User: The target is an acyl-CoA thioesterase from Streptomycetaceae.

Target sequence: MTPADAPATAVGTVRRRIEHVDTDASGVVHFSRYVSLLETFVLDHFEEHGAGLARIAELGADLAVTELTVRYRRPGAYRDPIVGEVVVEHVGAARVRVAASLLREETNGSRTELASGTLTFAAVHPTTGGPVPLPPTVRHTLKGITPDAARHDTAAH

Starting minibinder sequence: MPVYVRTVRSTPEKIVFDVRFGRLTAYAVYRGGEVDITVYHPDGRSIRIVAPAPPMDTHRERHAHLRERAKEFIRFMASFPKFRDLEAR

Predicted structure:
């Protein structure tokens, strides 16, 4: 599933601008930096819903990336206005799978996909790195913003 | 700390490297104008990126390109906060 396939209420939107640190000497985004940008969008989306890293840390856990696949489509350039679209696809007892896209916002308001990917996070003990469950409140929050929850919530109202 | 790269295959159709940096390993492939690199953590975690490569005229250029991208990516992943090892106990 991609964010474009999800109900609008399940899609988080995060805005950024391509910065110099994200680009090579010619001003074009390094393909490896798409990993960092997509993670940033996902974590910002979590933060907006009260499930960010600081909250997770307060509850005794941390997140580690267990699987990530990114497909690069088009180059981004310095100062490009970008939009991250994020969908929480699945929330398990200890894992969260997320789809994210990085898009350039064009002057006419349309959006061009630069990269897309899927990220899976696992909850881990912040010191030992061993697996732990997602804190219950974080798990509940993230389940509440999945596409299934959005479709169910829409049907119930 | 050095990145170790071993050539698994290097033909006009396909280039493959096994890569190692510290505890991380990677499998890097160039085929059909595309770079496909997966970095593996010894605990089973993995990160994969797939990207079009710039046009290159020679096999030597393609080989060198994949080698440099693989070295860059495995080093990047070694310092990626949510992928690196947590502090030892």
């Amino acid at each position: 599933m991609t964010p474009a396939d999800a109900p609008a209420t399940a899609v988080g939107t995060v805005r950024r601008r391509i910065e110099h640190v994200d680009t090579d000497a010619s001003g074009v985004v390094h393909f490896s930096r798409y990993v960092s940008l997509l993670e940033t969008f996902v974590l910002d989306h979590f933060e907006e819903h009260g499930a960010g890293l600081a909250r997770i840390a307060e509850l005794g856990a941390d997140l580690a990336v267990t699987e990530l696949t990114v497909r690069y489509r088009r180059p981004g350039a310095y100062r490009d206005p970008i939009v991250g679209e994020v969908v929480v696809e699945h929330v398990g007892a200890a894992r969260v799978r997320v789809a994210a896209s990085l898009l350039r916002e064009e002057t006419n308001g349309s959006r061009t996909e630069l990269a897309s990917g899927t990220l899976t996070f696992a909850a881990v003990h912040p010191t030992t790195g061993g697996p732990v469950p997602l804190p219950p409140t974080v798990r509940h929050t993230l389940k509440g913003i999945t596409p299934d929850a959005a479709r169910h919530d829409t049907a119930a109202h | 700390m050095p990145v170790y790269v071993r050539t698994v295959r290097s033909t006009p159709e396909k280039i493959v490297f096994d890569v190692r940096f510290g505890r991380l390993t990677a499998y890097a492939v160039y085929r059909g104008g595309e770079v496909d690199i997966t970095v593996y953590h010894p605990d089973g975690r993995s990160i994969r990126i797939v990207a079009p490569a710039p046009p290159m005229d020679t096999h030597r250029e393609r080989h060198a390109h994949l080698r440099e991208r693989a070295k860059e990516f495995i080093r990047f992943m070694a310092s990626f906060p949510k992928f690196r090892d947590l502090e030892a106990r």

All structures and binding outcomes here are predictions, with no affinity measurements behind them. What does the first step, Ala51Val, do to the binder?

Model: Ala51Val leaves predicted binding about the same, so the starting design remains the parent. Position 51 lies on the binder's fifth strand, which pairs with a strand of the target. Alanine rests against the target's Phe31 and Tyr72, and valine's extra methyl groups reach no new partner.

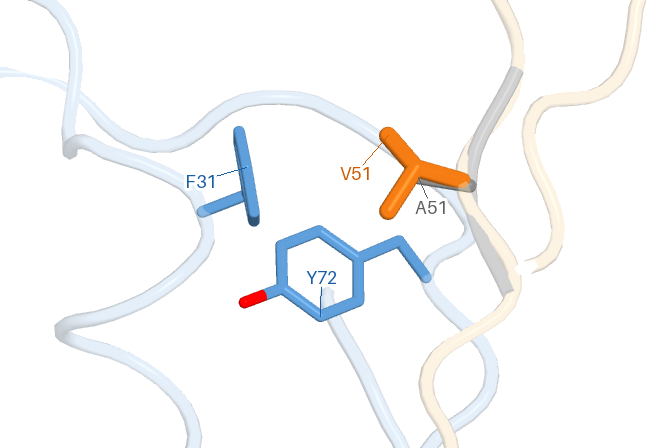
Ala51Val beside target Phe31 and Tyr72, with the old side chain gray, the new one orange and target residues blue. These views use one predicted model apiece and draw its polar contacts as dashes; only those that persist from model to model count as bonds in the text.

User: What about Lys82Ile, in the loop after the binder's helix?

Model: This mutation is predicted to strengthen binding, and it is carried forward. Lysine touches target Leu53 and Val65, forms a salt bridge with Asp62 and shares a backbone hydrogen bond with Val65. Isoleucine simply leans on Val65 and Glu67. The pose shifts, and binder Arg89 takes over the bridge to Asp62, so the benefit may come from reseating the binder as a whole.

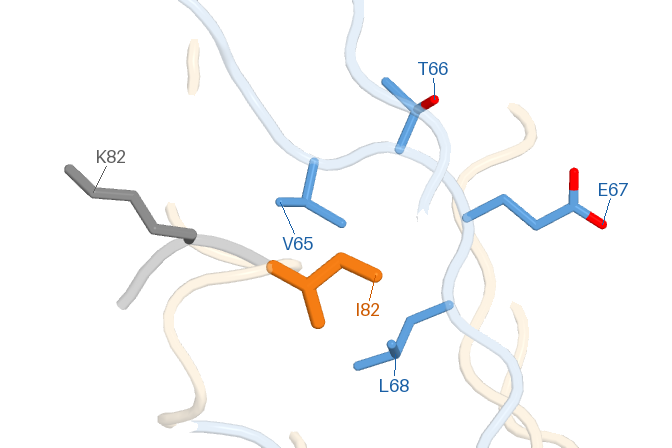
Lys82Ile near target Val65 through Leu68, with the old binder laid onto the new pose.

User: And Leu86Asn, further along that loop?

Model: The modelled interaction hardly changes, and the parent stays. Leucine only grazes target Ala64, Thr128 and Gly129, while the polar asparagine finds no lasting contact, and binder Arg89 loses its bridge. Leucine apparently contributes little in this pose.

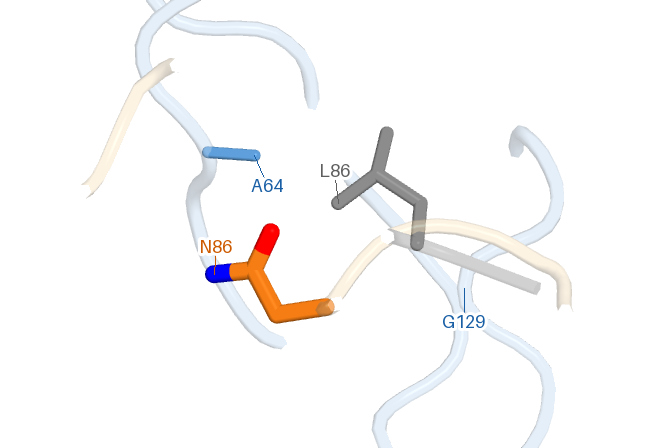
Leu86Asn with target Ala64 and Gly129.

User: How does Arg48Trp fare on the fifth strand?

Model: It is predicted to weaken binding, so arginine stays. Both residues make backbone hydrogen bonds to target Leu68 and Val70 and lie against Thr69. Elsewhere, binder Phe80 trades target Ser32 for Ser36. These contacts do not clearly explain the loss.

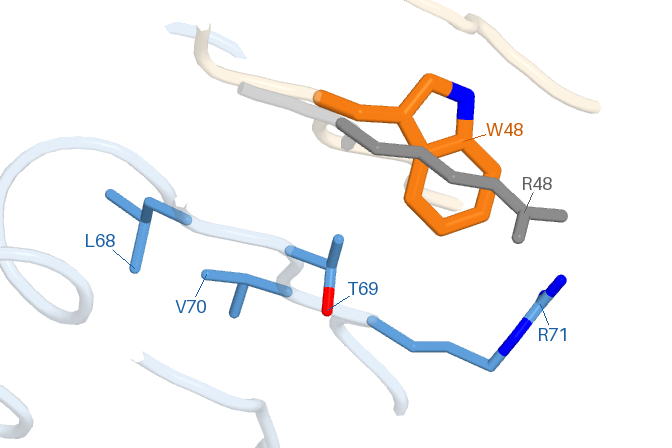
Arg48Trp opposite target Leu68 through Arg71.

User: What happens with Ala51Gly?

Model: The modelled interaction gets much stronger, and this variant becomes the parent. Alanine sits against target Tyr72, which glycine merely brushes. The gains lie elsewhere: binder Ile37 and Arg69 meet target Phe31, and binder Glu72 hydrogen-bonds to target His30, although some contacts, including the Arg89 bridge, disappear. Removing the side chain, or freeing the backbone, may let the neighboring strand and helix settle against the target.

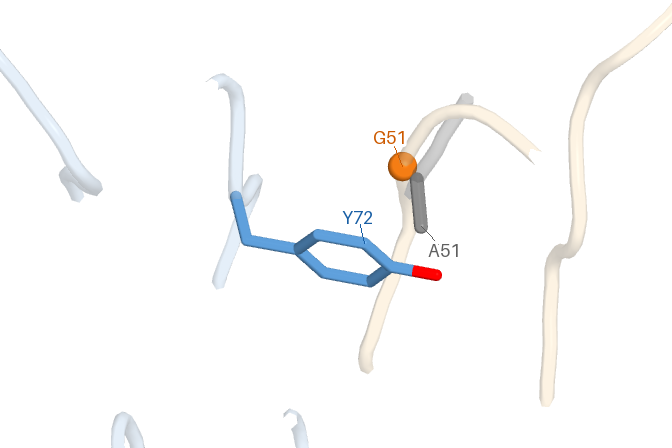
Ala51Gly next to target Tyr72.

User: What does Val50Tyr do next door?

Model: Predicted binding holds level, and valine is retained. Either residue pairs its backbone with target Val70 and Tyr72 and touches Arg71. The tyrosine adds contact with Thr69 and Val70 to no net benefit, suggesting that backbone pairing is what counts here.

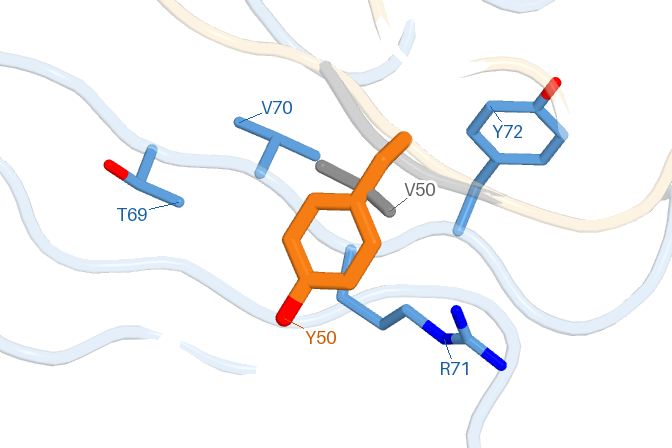
Val50Tyr alongside target Thr69 through Tyr72.

User: Back in the loop, what about Leu86Arg?

Model: Leu86Arg is predicted to diminish binding and is dropped. Leucine touches target Ala64, whereas arginine forms a salt bridge with Asp62, hydrogen-bonds to the Leu63 backbone and meets Val124. However, binder Arg84 loses its own bridge to Asp62, and binder Ala88 loses a backbone bond to target Thr127. The new charge seems to displace interactions the loop already has.

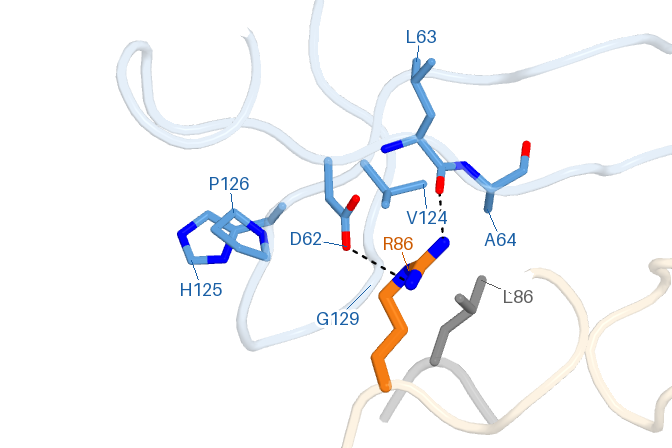
Leu86Arg among target residues including Asp62, Leu63, Ala64 and Val124.

User: And Arg45Lys, early in the fifth strand?

Model: The modelled interaction gets weaker, so the parent keeps arginine. Both side chains are positive and touch target Thr66, but the binder's loop again loses its Arg84 bridge and Ala88 backbone bond. The cost may be indirect, since the local contact does not account for it.

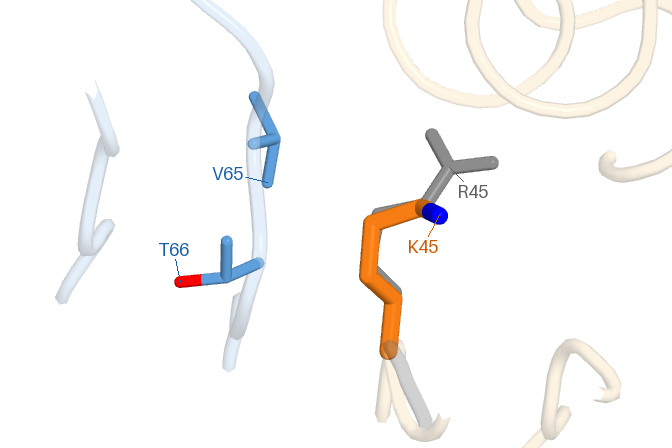
Arg45Lys beside target Val65 and Thr66.

User: What comes of Gly51Trp?

Model: It is predicted to weaken binding greatly, and glycine stays. Tryptophan makes fuller contact with target Tyr72, but binder Ile37 leaves target Phe31 and binder Glu72 leaves target His30. This undoes gains that came with glycine, consistent with a side chain here hindering the surrounding fit.

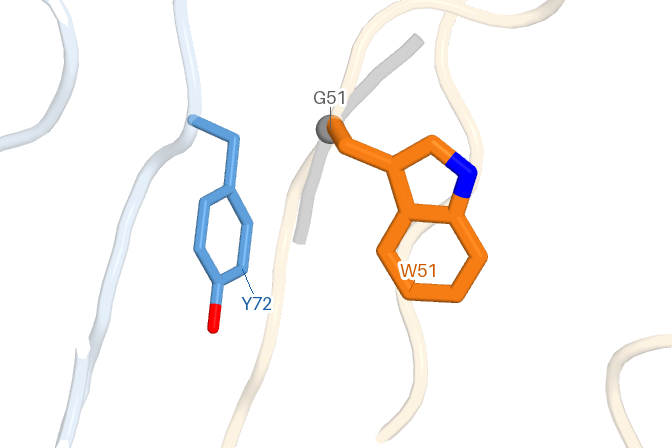
Gly51Trp next to target Tyr72.

User: How about Arg48Val?

Model: With valine the modelled interaction gets much weaker, so the parent is unchanged. The backbone bonds to target Leu68 and Val70 persist, as does contact with Thr69. Farther away, binder Glu72 no longer rests against target His30, and the Ala88 backbone bond goes. Valine generally suits strands, yet both it and tryptophan fall short here. Arginine's charge or flexible reach may matter, though no salt bridge shows this.

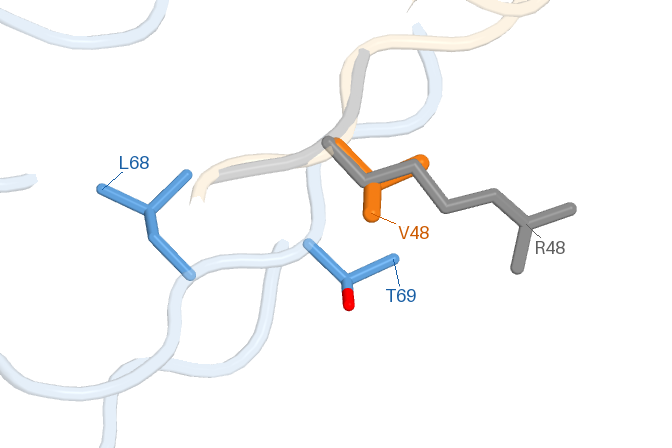
Arg48Val opposite target Leu68 and Thr69.

User: What if Ile47Val on the fifth strand comes together with Leu86Trp?

Model: The pair is predicted to boost binding, and both mutations enter the parent. Valine keeps isoleucine's contact with target Leu68 and adds Val35. Where leucine meets only target Ala64, tryptophan also covers Val124 and Pro126 through Gly129, and hydrogen-bonds to Asp62. A broad ring with a hydrogen bond donor plausibly suits this patch. The backbone bond to target Thr127 also passes from binder Ala88 to Glu87. Neither mutation can be credited alone.

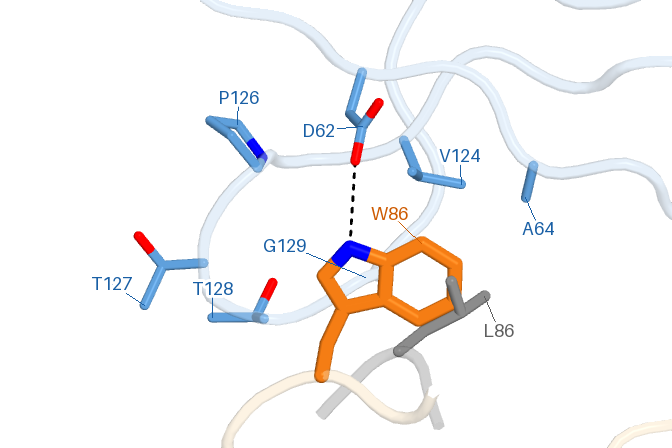
Leu86Trp with target Asp62, Ala64, Val124 and Pro126 through Gly129.

User: What does Ser46Lys change on the same strand?

Model: It makes little difference to predicted binding, so serine remains. Lysine preserves the backbone hydrogen bonds to target Thr66 and Leu68 and additionally lies against Glu67, but the opposite charges form no salt bridge.

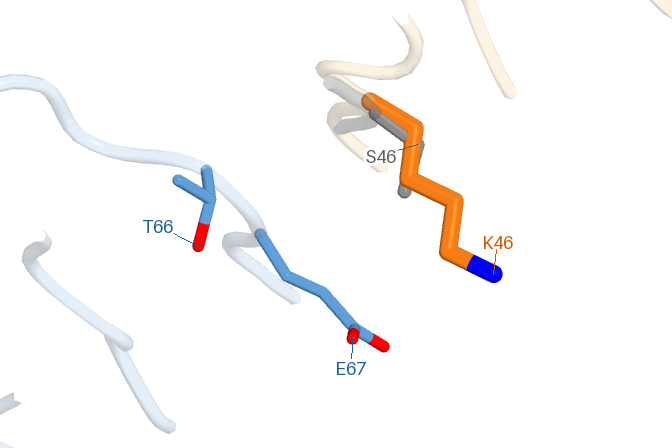
Ser46Lys near target Thr66 and Glu67.

User: And Pro52Asp, at the strand's far end?

Model: The modelled interaction is about as strong as before, and proline is kept. Proline contacts target Tyr72 and Arg73, with a hydrogen bond from its backbone to Tyr72. Aspartate only skims Tyr72, so those contacts appear dispensable.

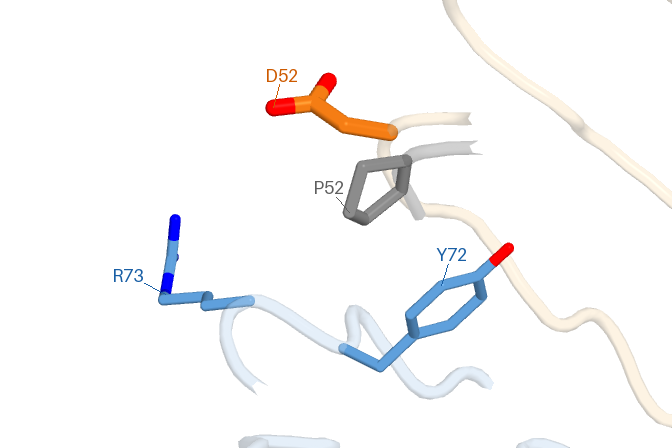
Pro52Asp beside target Tyr72 and Arg73.

User: How does Val50Tyr behave in the current parent?

Model: Predicted binding is again essentially unchanged, and valine stays. Tyrosine keeps the backbone pairing and adds the same contacts with target Thr69 and Val70. In two different parents, then, covering more of this surface brings no computed advantage.

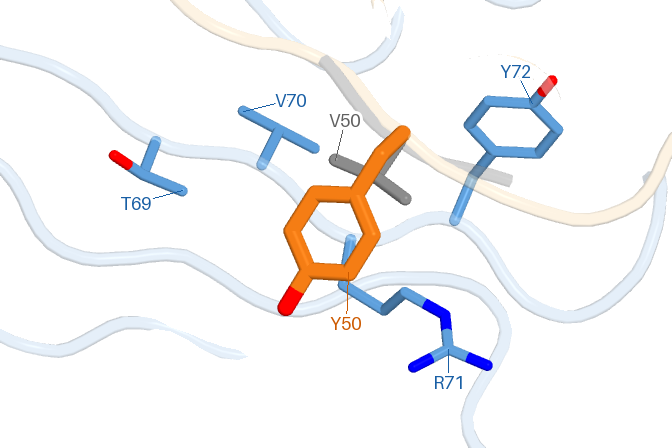
Val50Tyr with target Thr69, Val70, Arg71 and Tyr72.

User: What about Val47Leu combined with the loop mutation Glu87Asp?

Model: Together they are predicted to diminish binding sharply, and neither is kept. Leucine touches target Val35 and Leu68 as valine does, but aspartate loses glutamate's backbone bond to target Thr127 and has no stable partner. Binder Arg45, Phe73 and Phe80 also lose contact with target Val65, Val35 and Glu39, respectively. Leucine's shape may disturb its neighbors, or the loop may lose an anchor; this step cannot separate the two.

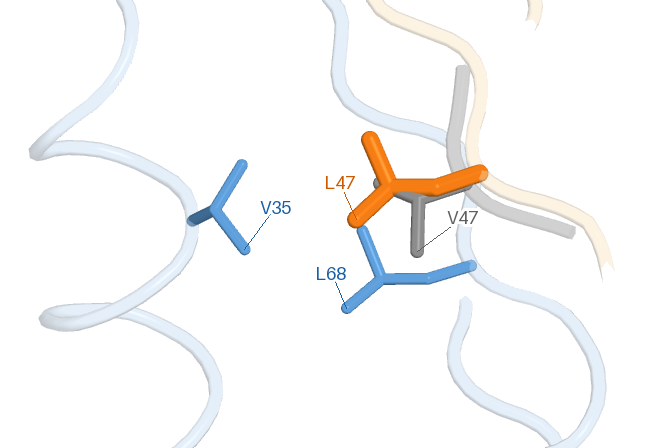
Val47Leu with target Val35 and Leu68.

User: In the binder's helix, what does Met77Ile do?

Model: The modelled interaction gets weaker, so methionine stays. It has only a glancing contact with target Val35, and isoleucine has none that lasts. Despite small gains elsewhere, binder Arg84 and Trp86 lose hydrogen bonds to target Leu63 and Asp62. The flexible methionine may support the loop's placement better than a branched residue does.

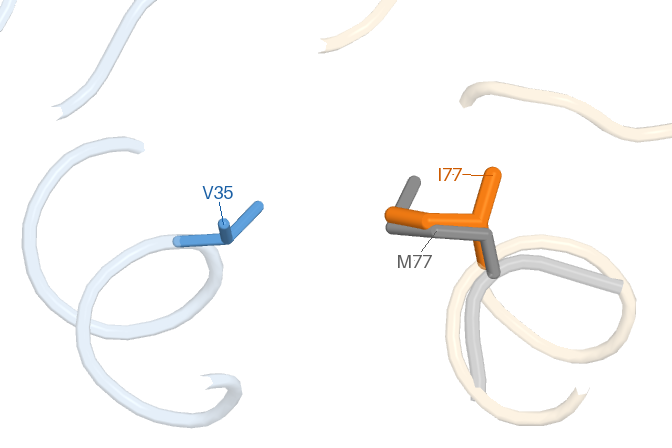
Met77Ile near target Val35.

User: And Phe76Leu in the helix, paired with Trp86Leu?

Model: Predicted binding comes out about even, and the parent stands. Binder Phe76 lies against target Ser32 and Arg33, while leucine just brushes His30 and Ser32. Binder Leu86 gives up most of tryptophan's contacts, keeping target Ala64 and adding a backbone bond to Gly129. New contacts from binder Ile82, Glu87 and Ala88 may compensate. This cautions against treating tryptophan as essential.

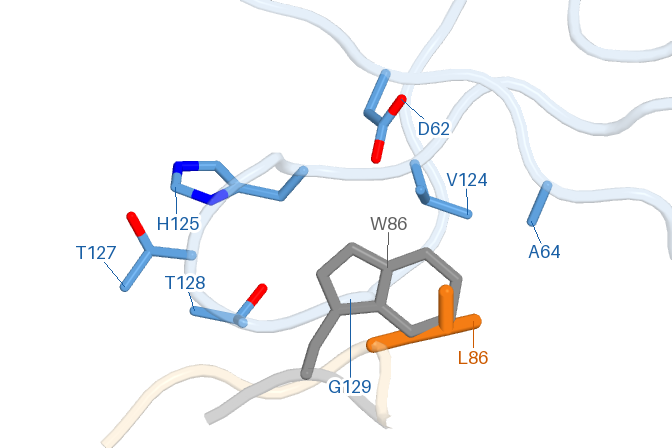
Trp86Leu among target residues including Asp62, Ala64, Val124 and Gly129.

User: What happens with Arg45Ile and Arg48Tyr together?

Model: This step is predicted to weaken binding greatly, so both arginines remain. Isoleucine keeps contact with target Thr66 but loses Val65. Tyrosine maintains the backbone pairing but loses target Thr69, and binder Trp86 lets go of target Asp62, Thr127 and Thr128. The loss cannot be divided between the mutations, though it agrees with the single replacements at both positions.

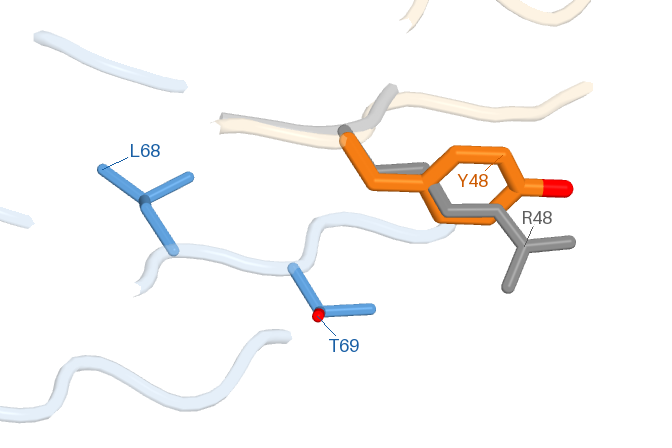
Arg48Tyr opposite target Leu68 and Thr69.

User: Which design ranks best overall, and what does this target want from a binder?

Model: The best carries Ile47Val, Ala51Gly, Lys82Ile and Leu86Trp. It is predicted to bind much more strongly than the start, with a confidently modelled interface.

Its sequence is: MPVYVRTVRSTPEKIVFDVRFGRLTAYAVYRGGEVDITVYHPDGRSVRIVGPAPPMDTHRERHAHLRERAKEFIRFMASFPIFRDWEAR

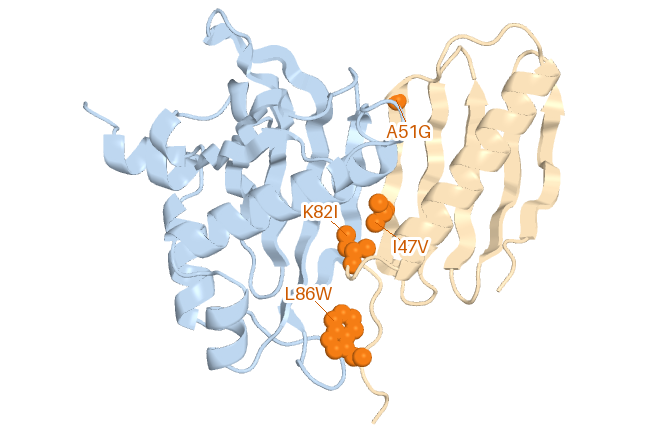
The whole final complex, with the target pale blue, the binder pale orange and side chains that differ from the start as orange spheres.

The predictions favor a binder strand whose backbone, at positions 46, 48 and 50, pairs with target Thr66, Leu68, Val70 and Tyr72. Along it they prefer arginine at 45 and 48, a compact hydrophobic residue at 47 facing target Val35 and Leu68, and especially glycine at 51. Larger side chains at 46 and 50 add contact without predicted benefit.

Beside the strand, the favored design covers target Phe31 with binder Ile37, Ile49, Arg69 and Phe73, and target Val35 with binder Phe73 and Phe80, although those binder positions are never varied. Methionine is preferred to isoleucine at binder position 77, and isoleucine to lysine at 82. Binder Arg84 pairs with target Asp62, and tryptophan fits at 86 without being clearly required.

The predictions argue against bulk at binder position 51, arginine at 86, combining Val47Leu with Glu87Asp, and replacing Arg45 or Arg48, even when the local contacts look preserved.